Designing a nanobody against a Strongyloididae protein-disulfide reductase

A phenylalanine set among glutamates is the most distinctive residue of this site on a protein-disulfide reductase from Strongyloididae. It lies on a strongly acidic helix, beside a loop that carries further negative charge. The binder is a nanobody, with recognition loops CDR1, CDR2 and CDR3. All structures and binding outcomes here come from computation, and none has been measured.

Target sequence: MNVQKLVNDVDLYRGEENEGKGSSILKGHVVGLYFSAGWCGPCRQFTPKLKRFYENVKKEGKKFEIIFISVDREKEDCFEYYEEKMGKWLMMDYNLDDAQSLKEQCSIQTIPSFKIVKSDGTIVVEDARSAVVDEGSDNPLALFEKWEQYAF

Starting nanobody: QVKLEESGGGSVQTGGSLRLTCAASGRTQFVLSTGWFRQAPGKEREFVSGIIRSGSSTGYADSVKGRFTISRDNAKNTVDLQMNSLKPEDTAIYYCAAAATKRVPYGEEDFKYWGQGTQVTVSS

Predicted structure:
């Protein structure tokens, strides 16, 4: 699986800020890959739940990064969706070929999709979306700590 | 980073024209709408005109309709405000602002990125 190269060897952005290479900024973090698009109704319903979960985990000082991988059909839709709806997490620059490669490597068939990965690209939580929906509101730190154990 | 830089300000007589330009640089993917605001001495900053990146939607304050025209050049990442039939009451500092939305916002609180402003002075 070539997820490590597509994430670690590219620049990652927090909004307008280039945060540097994934290999540098993701070290020591639990990493989630979020495949999403603004045109997708279920994505628009899930994104605010993921945002609340992320914020609750981050305010407790946990090392957690989410990487938005856009499958929006137009670049402007990607940046509007990110700015208006997403938390202050990371994004890959808009590139449909890169997004398609990651979808294939992660066996993504539907969106929204949210997966937790190790630093070597191994997927350790295949359906983190359902976990956020079912467990993330009531016990966000407990859910995150399970992922932390799997990732390290 | 997104940077906005205004140019084209200056002094003109009543009835004159000026063309303001807002140039965006940096991560301009977040510049999906651009607006002009103005602030006269002692007054609140007010919306003047706005345009989305596609050019399909524009907005104007009632006080400038028919006199001002907003346009954009996406290849240059610029938005222009052509100001005709200028009046002394158009005297103000003019600010460029931008937001990551595909609609024209009218409130200054809806715009995330701001320029430093350019002075326009219209004399009798």
């Amino acid at each position: 699986m070539n997820v490590q190269k597509l994430v670690n060897d590219v620049d990652l952005y927090r909004g307008e800020e280039n945060e540097g290479k994934g290999s540098s900024i993701l070290k020591g973090h639990v990493v989630g890959l979020y495949f999403s698009a603004g045109w997708c109704g279920p994505c628009r319903q899930f994104t605010p739940k993921l945002k609340r979960f992320y914020e609750n985990v981050k305010k407790e000082g946990k090392k957690f990064e989410i990487i938005f991988i856009s499958v929006d059909r137009e670049k402007e839709d990607c940046f509007e969706y990110y700015e208006e709806k997403m938390g202050k997490w990371l994004m890959m620059d808009y590139n449909l070929d890169d997004a398609q490669s990651l979808k294939e490597q992660c066996s993504i068939q539907t969106i929204p999709s949210f997966k937790i990965v190790k630093s070597d690209g191994t997927i350790v939580v295949e359906d983190a979306r359902s976990a956020v929906v079912d467990e993330g509101s009531d016990n966000p730190l407990a859910l995150f700590e399970k992922w932390e154990q799997y990732a390290f | 980073q997104v940077k906005l830089e205004e140019s084209g300000g200056g002094s003109v007589q009543t009835g004159g024209s000026l063309r303001l330009t807002c140039a965006a640089s940096g991560r301009t993917q977040f510049v999906l709408s651009t607006g002009w605001f103005r602030q006269a001495p002692g007054k609140e900053r007010e919306f003047v005109s706005g345009i989305i990146r596609s050019g399909s939607s524009t907005g104007y304050a009632d006080s400038v309709k028919g006199r001002f025209t907003i346009s954009r050049d996406n290849a240059k990442n610029t938005v222009d405000l052509q100001m005709n039939s200028l009046k002394p009451e158009d005297t103000a500092i003019y600010y460029c602002a931008a937001a990551a939305t595909k609609r024209v916002p009218y409130g200054e609180e809806d715009f995330k990125y701001w320029g430093q402003g350019t002075q326009v002075t219209v004399s009798s």

Numbering is sequential along each chain and follows no antibody scheme. The target's helix presents Glu76, Asp77, Phe79, Glu80, Tyr82, Glu83 and Glu84, with Tyr13, Gly15, Glu16 and Asp93 nearby. Every edit is made in the binder, and each variant is compared with the running best, initially the starting nanobody.

1. The first variant is Arg27Pro/Leu32Trp/Lys102Arg. In CDR1, Arg27 packs against target Tyr13, Glu16 and Phe79, hydrogen-bonds to the Gly15 backbone and forms a salt bridge with Asp93, while Leu32 rests on target Glu76 and Glu80. Lys102 in CDR3 pairs with target Asp77 and meets Glu80 through packing and a backbone hydrogen bond. Predicted binding is far weaker, and the edits are dropped. No reliable pose emerges. Proline cannot supply arginine's charge or hydrogen bonds, but any of these edits could be responsible.

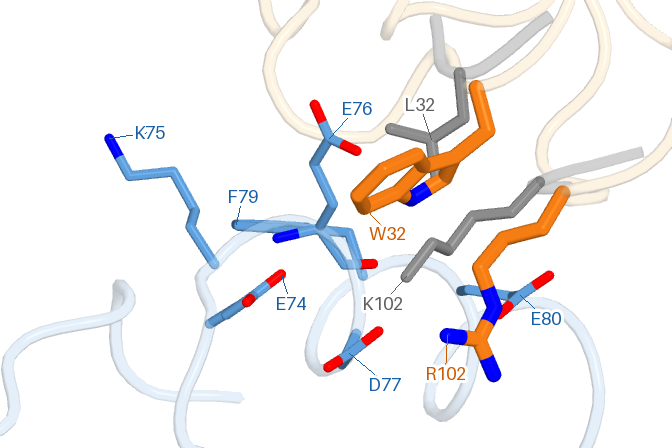
Lys102Arg and Leu32Trp near target Glu76, Asp77 and Glu80, overlaid on the earlier pose, with old side chains gray, new ones orange and target residues blue. Each close-up shows one of several predicted models, with close polar atoms joined by dashes; the description keeps to bonds found in a majority of the models.

2. Arg27Val/Lys102Glu/Tyr113Phe again changes the binder's partners for target Asp93 and Asp77. It also alters CDR3 Tyr113, which packs against and hydrogen-bonds to target Glu16. Predicted affinity decreases sharply, so the starting design remains the running best. The variant cannot be placed with confidence. Plausibly it has lost too much polar complementarity: valine is uncharged, glutamate should repel the acidic helix, and phenylalanine lacks tyrosine's hydroxyl.

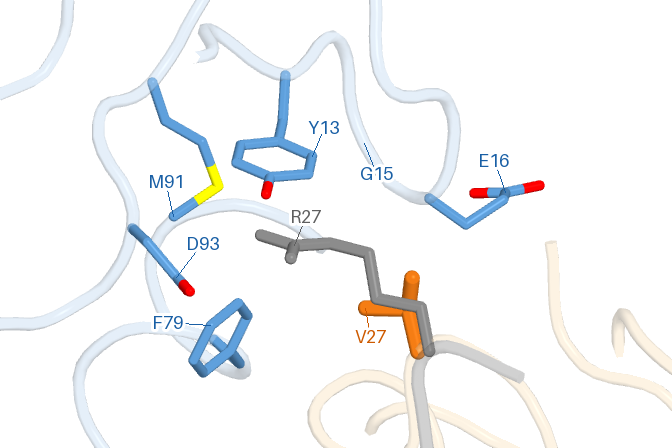
Arg27Val, overlaid on the earlier pose, with target Tyr13, Glu16, Phe79 and Asp93.

3. Ser56Asp changes a CDR2 residue that has no steady contact with the target. Predicted binding is stronger, and this variant becomes the running best. Asp56 makes no steady contact either. Elsewhere, binder Ser54 gains a hydrogen bond to target Glu76, and binder Phe30 loses its packing against target Glu83. A small shift of CDR2 may be involved, but the contacts do not explain why an added acid helps.

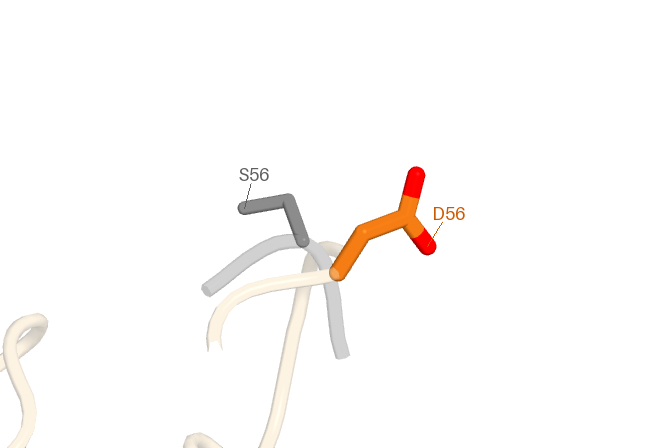
Ser56Asp, with no target residue close enough to be drawn.

4. Leu32Phe, made alone, replaces the CDR1 leucine that lies against target Glu76 and Glu80. The result is a large decrease in predicted affinity, and leucine stays. The model finds no dependable arrangement for the complex. Both side chains are hydrophobic, so shape is the likely issue: a larger, rigid ring may not fit where leucine meets the helix.

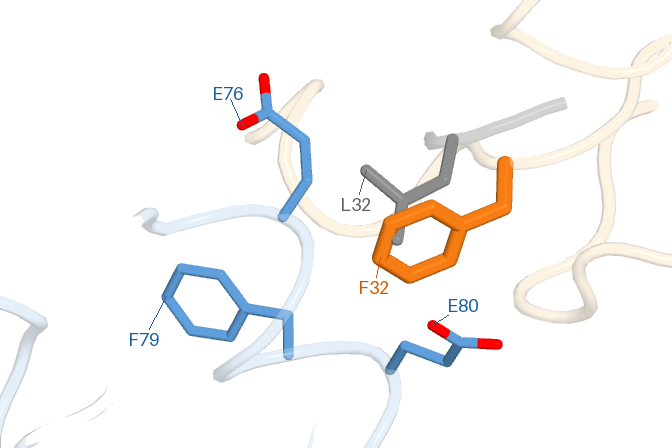
Leu32Phe beside target Glu76, Phe79 and Glu80.

5. Phe30Asp alters the CDR1 residue that packs against target Gly15, Glu16, Phe79 and Tyr82, spanning loop and helix. Predicted binding is much weaker, and the running best is unchanged. The binding geometry becomes uncertain. Aspartate probably costs twice over, removing a broad nonpolar surface from the target's aromatic patch and placing a negative charge near target Glu16.

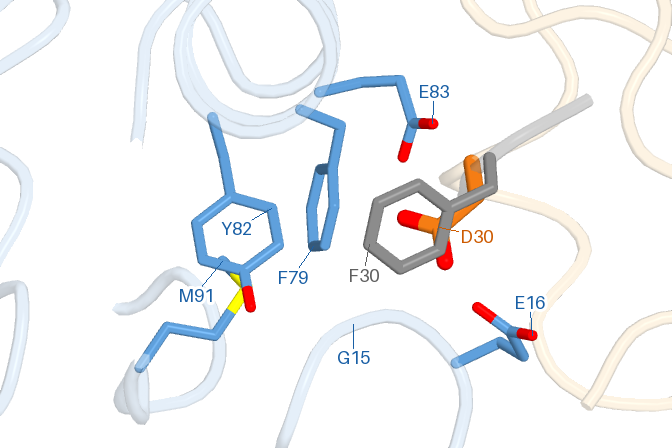
Phe30Asp, overlaid on the earlier pose, with target Gly15, Glu16, Phe79 and Tyr82.

6. Leu32Arg/Arg53Met/Ser54Asn changes residues gathered around target Glu76. Leu32 packs against it and Glu80, while in CDR2 Arg53 forms a salt bridge with it and Ser54 a hydrogen bond. Predicted affinity decreases greatly, and none of the edits is kept. There is no trustworthy pose to inspect. Methionine cannot maintain the salt bridge, and the other replacements add bulk, but this variant cannot separate those effects.

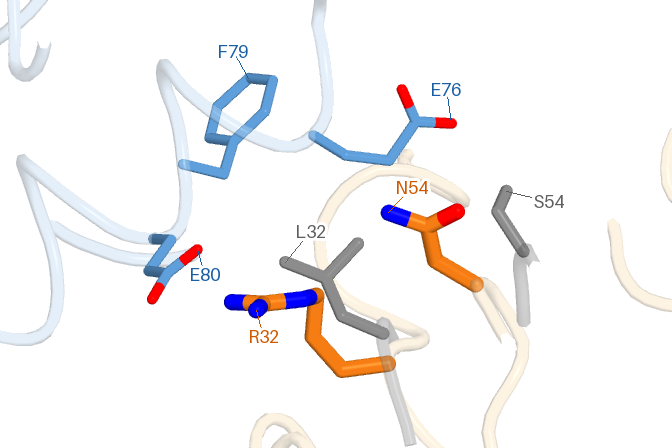
Leu32Arg and Ser54Asn near target Glu76, Phe79 and Glu80.

7. Tyr113Arg replaces the CDR3 tyrosine that packs against target Glu16 and hydrogen-bonds to it. Predicted affinity increases, and Arg113 joins Asp56 in the running best. The arginine keeps the packing and forms salt bridges with target Glu16 and Glu83. Binder Val2, in the framework, gains packing and a backbone hydrogen bond with target Glu16, and binder Lys102 now packs against target Glu76, although binder Lys112 loses its salt bridge to target Glu16. A long, positive side chain probably suits this position because it reaches acids on both loop and helix.

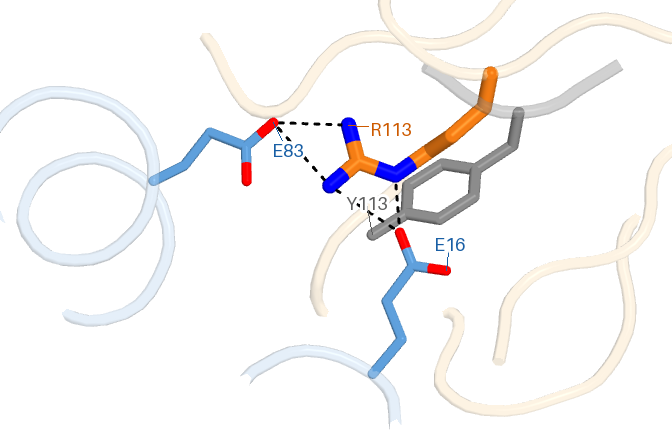
Tyr113Arg with target Glu16 and Glu83.

8. Leu32Arg now appears by itself, at the position that rests on target Glu76 and Glu80. Predicted binding is far weaker, so Leu32 is retained. No convincing pose is found, despite the acids available to pair with arginine. Taken with Leu32Phe, this suggests that a compact side chain matters more here than opposite charge. This edit alone could also have accounted for the loss in variant 6.

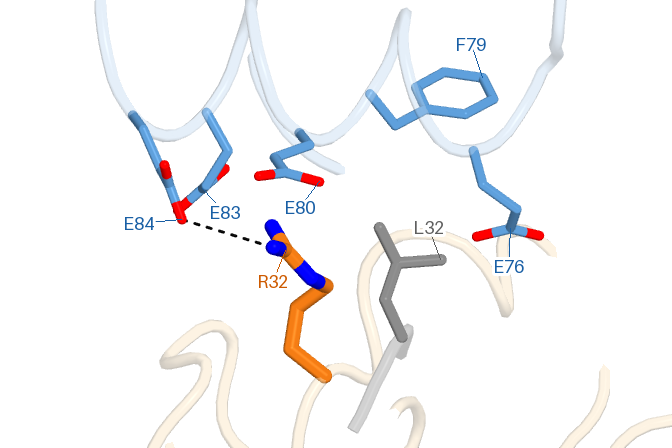
Leu32Arg near target Glu76, Phe79, Glu80 and Glu83.

9. Arg53Tyr/Ser54Gly/Ala100Phe spans CDR2 and CDR3. In the running best, Arg53 only grazes target Glu76, Ser54 hydrogen-bonds to that glutamate, and Ala100 packs against target Glu83. A large decrease in predicted affinity follows, and the variant is set aside. Tyr53 and Gly54 make only marginal contact with target Glu76, so the serine's hydrogen bond is gone. Phe100 packs against target Glu16 and Glu83, while binder Arg113 loses its salt bridge to the latter. The ring may intrude on the arginine's space, though the CDR2 edits could matter as much.

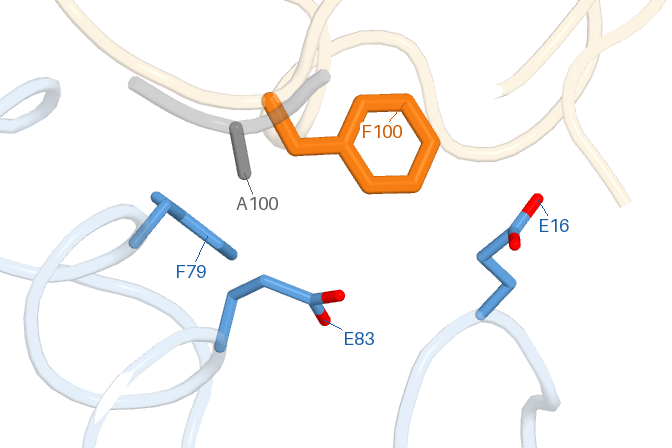
Ala100Phe with target Glu16, Phe79 and Glu83.

10. Phe30Ile/Ser54Asp/Lys112Arg edits each CDR. Phe30 lies against target Gly15, Glu16, Phe79 and Tyr82, Ser54 hydrogen-bonds to target Glu76, and Lys112 just brushes target Glu83. Predicted binding is much weaker, and the running best stands. The placement of this variant is unresolved. Isoleucine may cover the aromatic patch poorly and Asp54 may repel target Glu76, but neither effect is isolated.

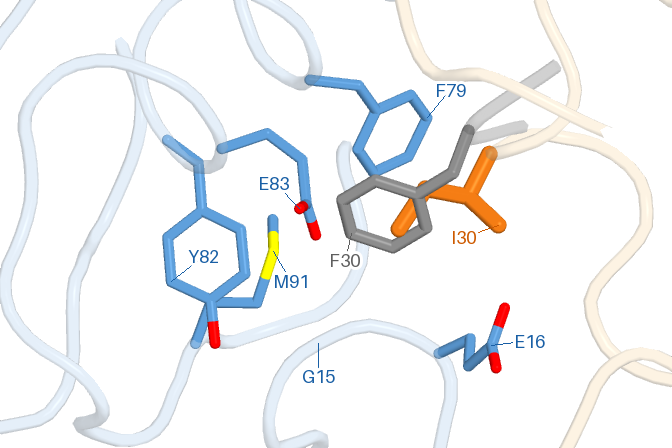
Phe30Ile beside target Gly15, Glu16, Phe79 and Tyr82.

11. In Ser57Asp/Ala99Val/Thr101Lys, neither CDR2 Ser57 nor CDR3 Ala99 has a steady target contact beforehand, whereas CDR3 Thr101 hydrogen-bonds to target Glu80. Predicted binding is stronger, and all three edits are carried forward. Asp57 still has no steady contact, Val99 lightly touches target Glu83, and Lys101 skims target Glu80 and Glu84 without the former hydrogen bond. Binder Ala100 gains a backbone hydrogen bond to target Glu83. CDR3 may sit better against the helix, perhaps with some attraction from the added lysine, but no single edit can take the credit.

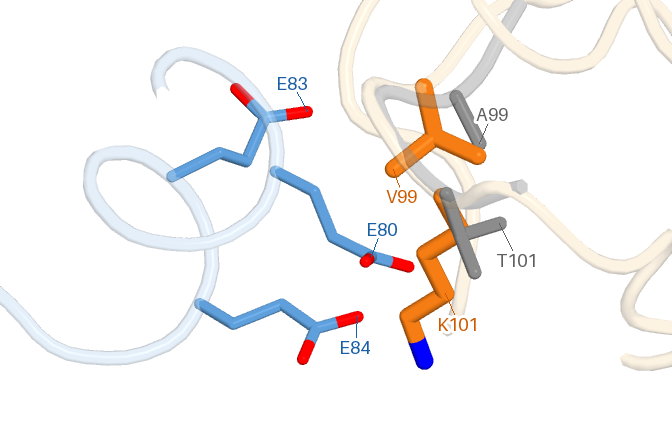
Thr101Lys and Ala99Val near target Glu80, Glu83 and Glu84.

12. Next is Gln29Phe/Ala100Val/Lys102Tyr. CDR1 Gln29 packs against target Phe79, and Ala100 meets target Glu83 through packing and its backbone hydrogen bond. Lys102 lies against target Glu76 and Glu80, with a backbone hydrogen bond to Glu80 and a salt bridge to Asp77. Predicted affinity decreases steeply, and the edits are discarded. The model cannot settle on a pose. Loss of the lysine's charge is a plausible cause, as is crowding at binder position 29 or 100.

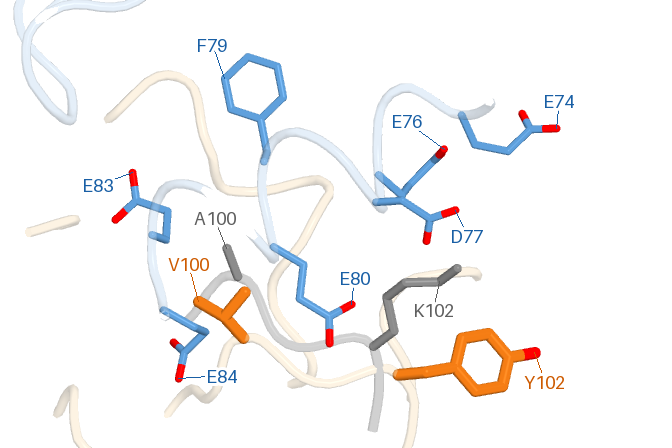
Ala100Val and Lys102Tyr with target Glu76, Asp77, Glu80 and Glu83.

13. Lys112Tyr replaces a CDR3 lysine that has only a glancing contact with target Glu83. Predicted binding is far weaker, so the lysine stays. No pose can be assigned with confidence, and so slight a contact does not explain so large a change. The lysine may attract the acidic surface from a distance, or a ring here may disturb CDR3.

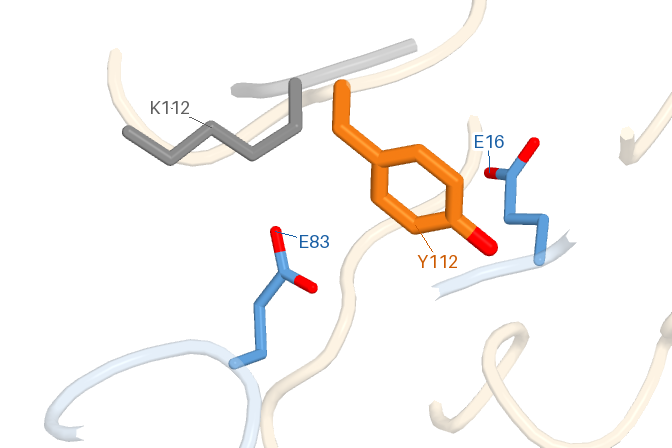
Lys112Tyr near target Glu16 and Glu83.

14. Arg113Tyr restores the original residue in place of the arginine that packs against target Glu16 and forms salt bridges with Glu16 and Glu83. Predicted affinity decreases by a wide margin, and Arg113 is kept. Tyrosine again packs against and hydrogen-bonds to target Glu16, and binder Lys112 recovers its salt bridge there. However, binder Val2 loses its contacts with target Glu16, and binder Ala100 its backbone hydrogen bond to target Glu83. This reversal supports variant 7 and suggests that arginine also helps seat neighboring parts of the binder.

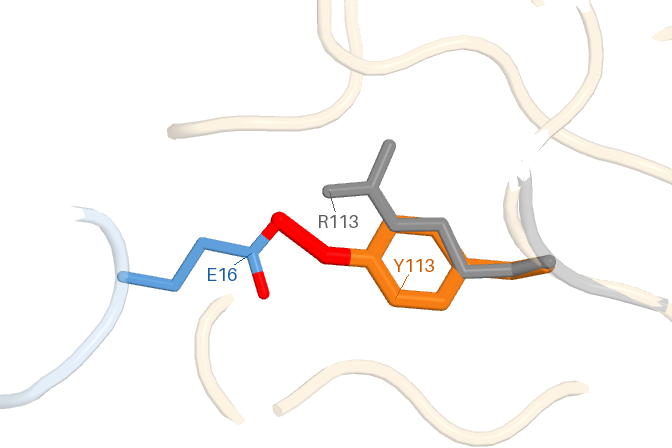
Arg113Tyr with target Glu16, the earlier binder overlaid on the new pose.

15. Arg27Ser/Val99Tyr/Arg113Ser changes Arg27, which contacts target Tyr13, Gly15, Glu16, Phe79 and Asp93, and Arg113, which links target Glu16 and Glu83. Val99 has only slight contact with target Glu83. Predicted binding is much weaker, leaving the running best in place. The complex has no well-defined pose. Serines lack both the reach and the charge of the arginines, which is a likely cause, although Tyr99 may contribute.

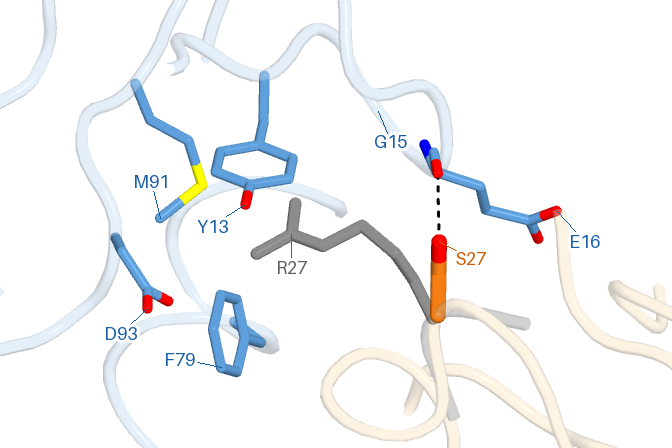
Arg27Ser with target Tyr13, Gly15, Glu16, Phe79 and Asp93.

The overall best is variant 11, which differs from the start by Ser56Asp/Ser57Asp/Ala99Val/Thr101Lys/Tyr113Arg. Its predicted binding is far stronger than that of the starting nanobody, and its interface is modelled with confidence.

Final nanobody: QVKLEESGGGSVQTGGSLRLTCAASGRTQFVLSTGWFRQAPGKEREFVSGIIRSGDDTGYADSVKGRFTISRDNAKNTVDLQMNSLKPEDTAIYYCAAVAKKRVPYGEEDFKRWGQGTQVTVSS

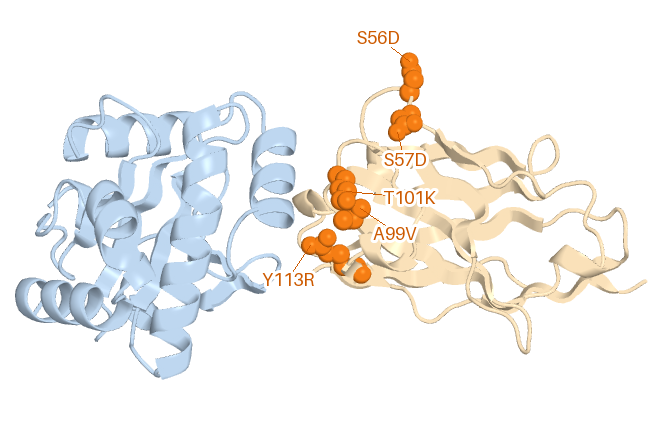
The whole final complex, with the target pale blue, the binder pale orange and side chains that differ from the start as orange spheres.

The predictions favor a binder that covers the target's aromatic patch and reaches the surrounding acids with long, positive side chains. Arginine at binder position 113, linking target Glu16 and Glu83, has the clearest support. Binder Arg27 and Lys102 pair with target Asp93 and Asp77 and look worth keeping, although they were only changed alongside other residues. Binder Lys112 is preferred to tyrosine despite its slight contact.

The predicted packing calls for an aromatic Phe30 in the binder against target Phe79 and Tyr82, with binder Gln29 alongside, and a compact Leu32 against target Glu76 and Glu80. Small binder residues, Ser54 and Ala100, supply hydrogen bonds to target Glu76 and Glu83, and the binder's first two residues hold target Glu16 through backbone hydrogen bonds.

The predictions disfavor larger side chains at binder position 32, even a positive one, an acid at 30, and tyrosine at 112 or 113. Less certainly, they argue against bulk at 100 and against removing the charge at 27 or 102. Added acids are accommodated at binder positions 56 and 57, which make no steady target contact, so the right charge depends on where a side chain sits.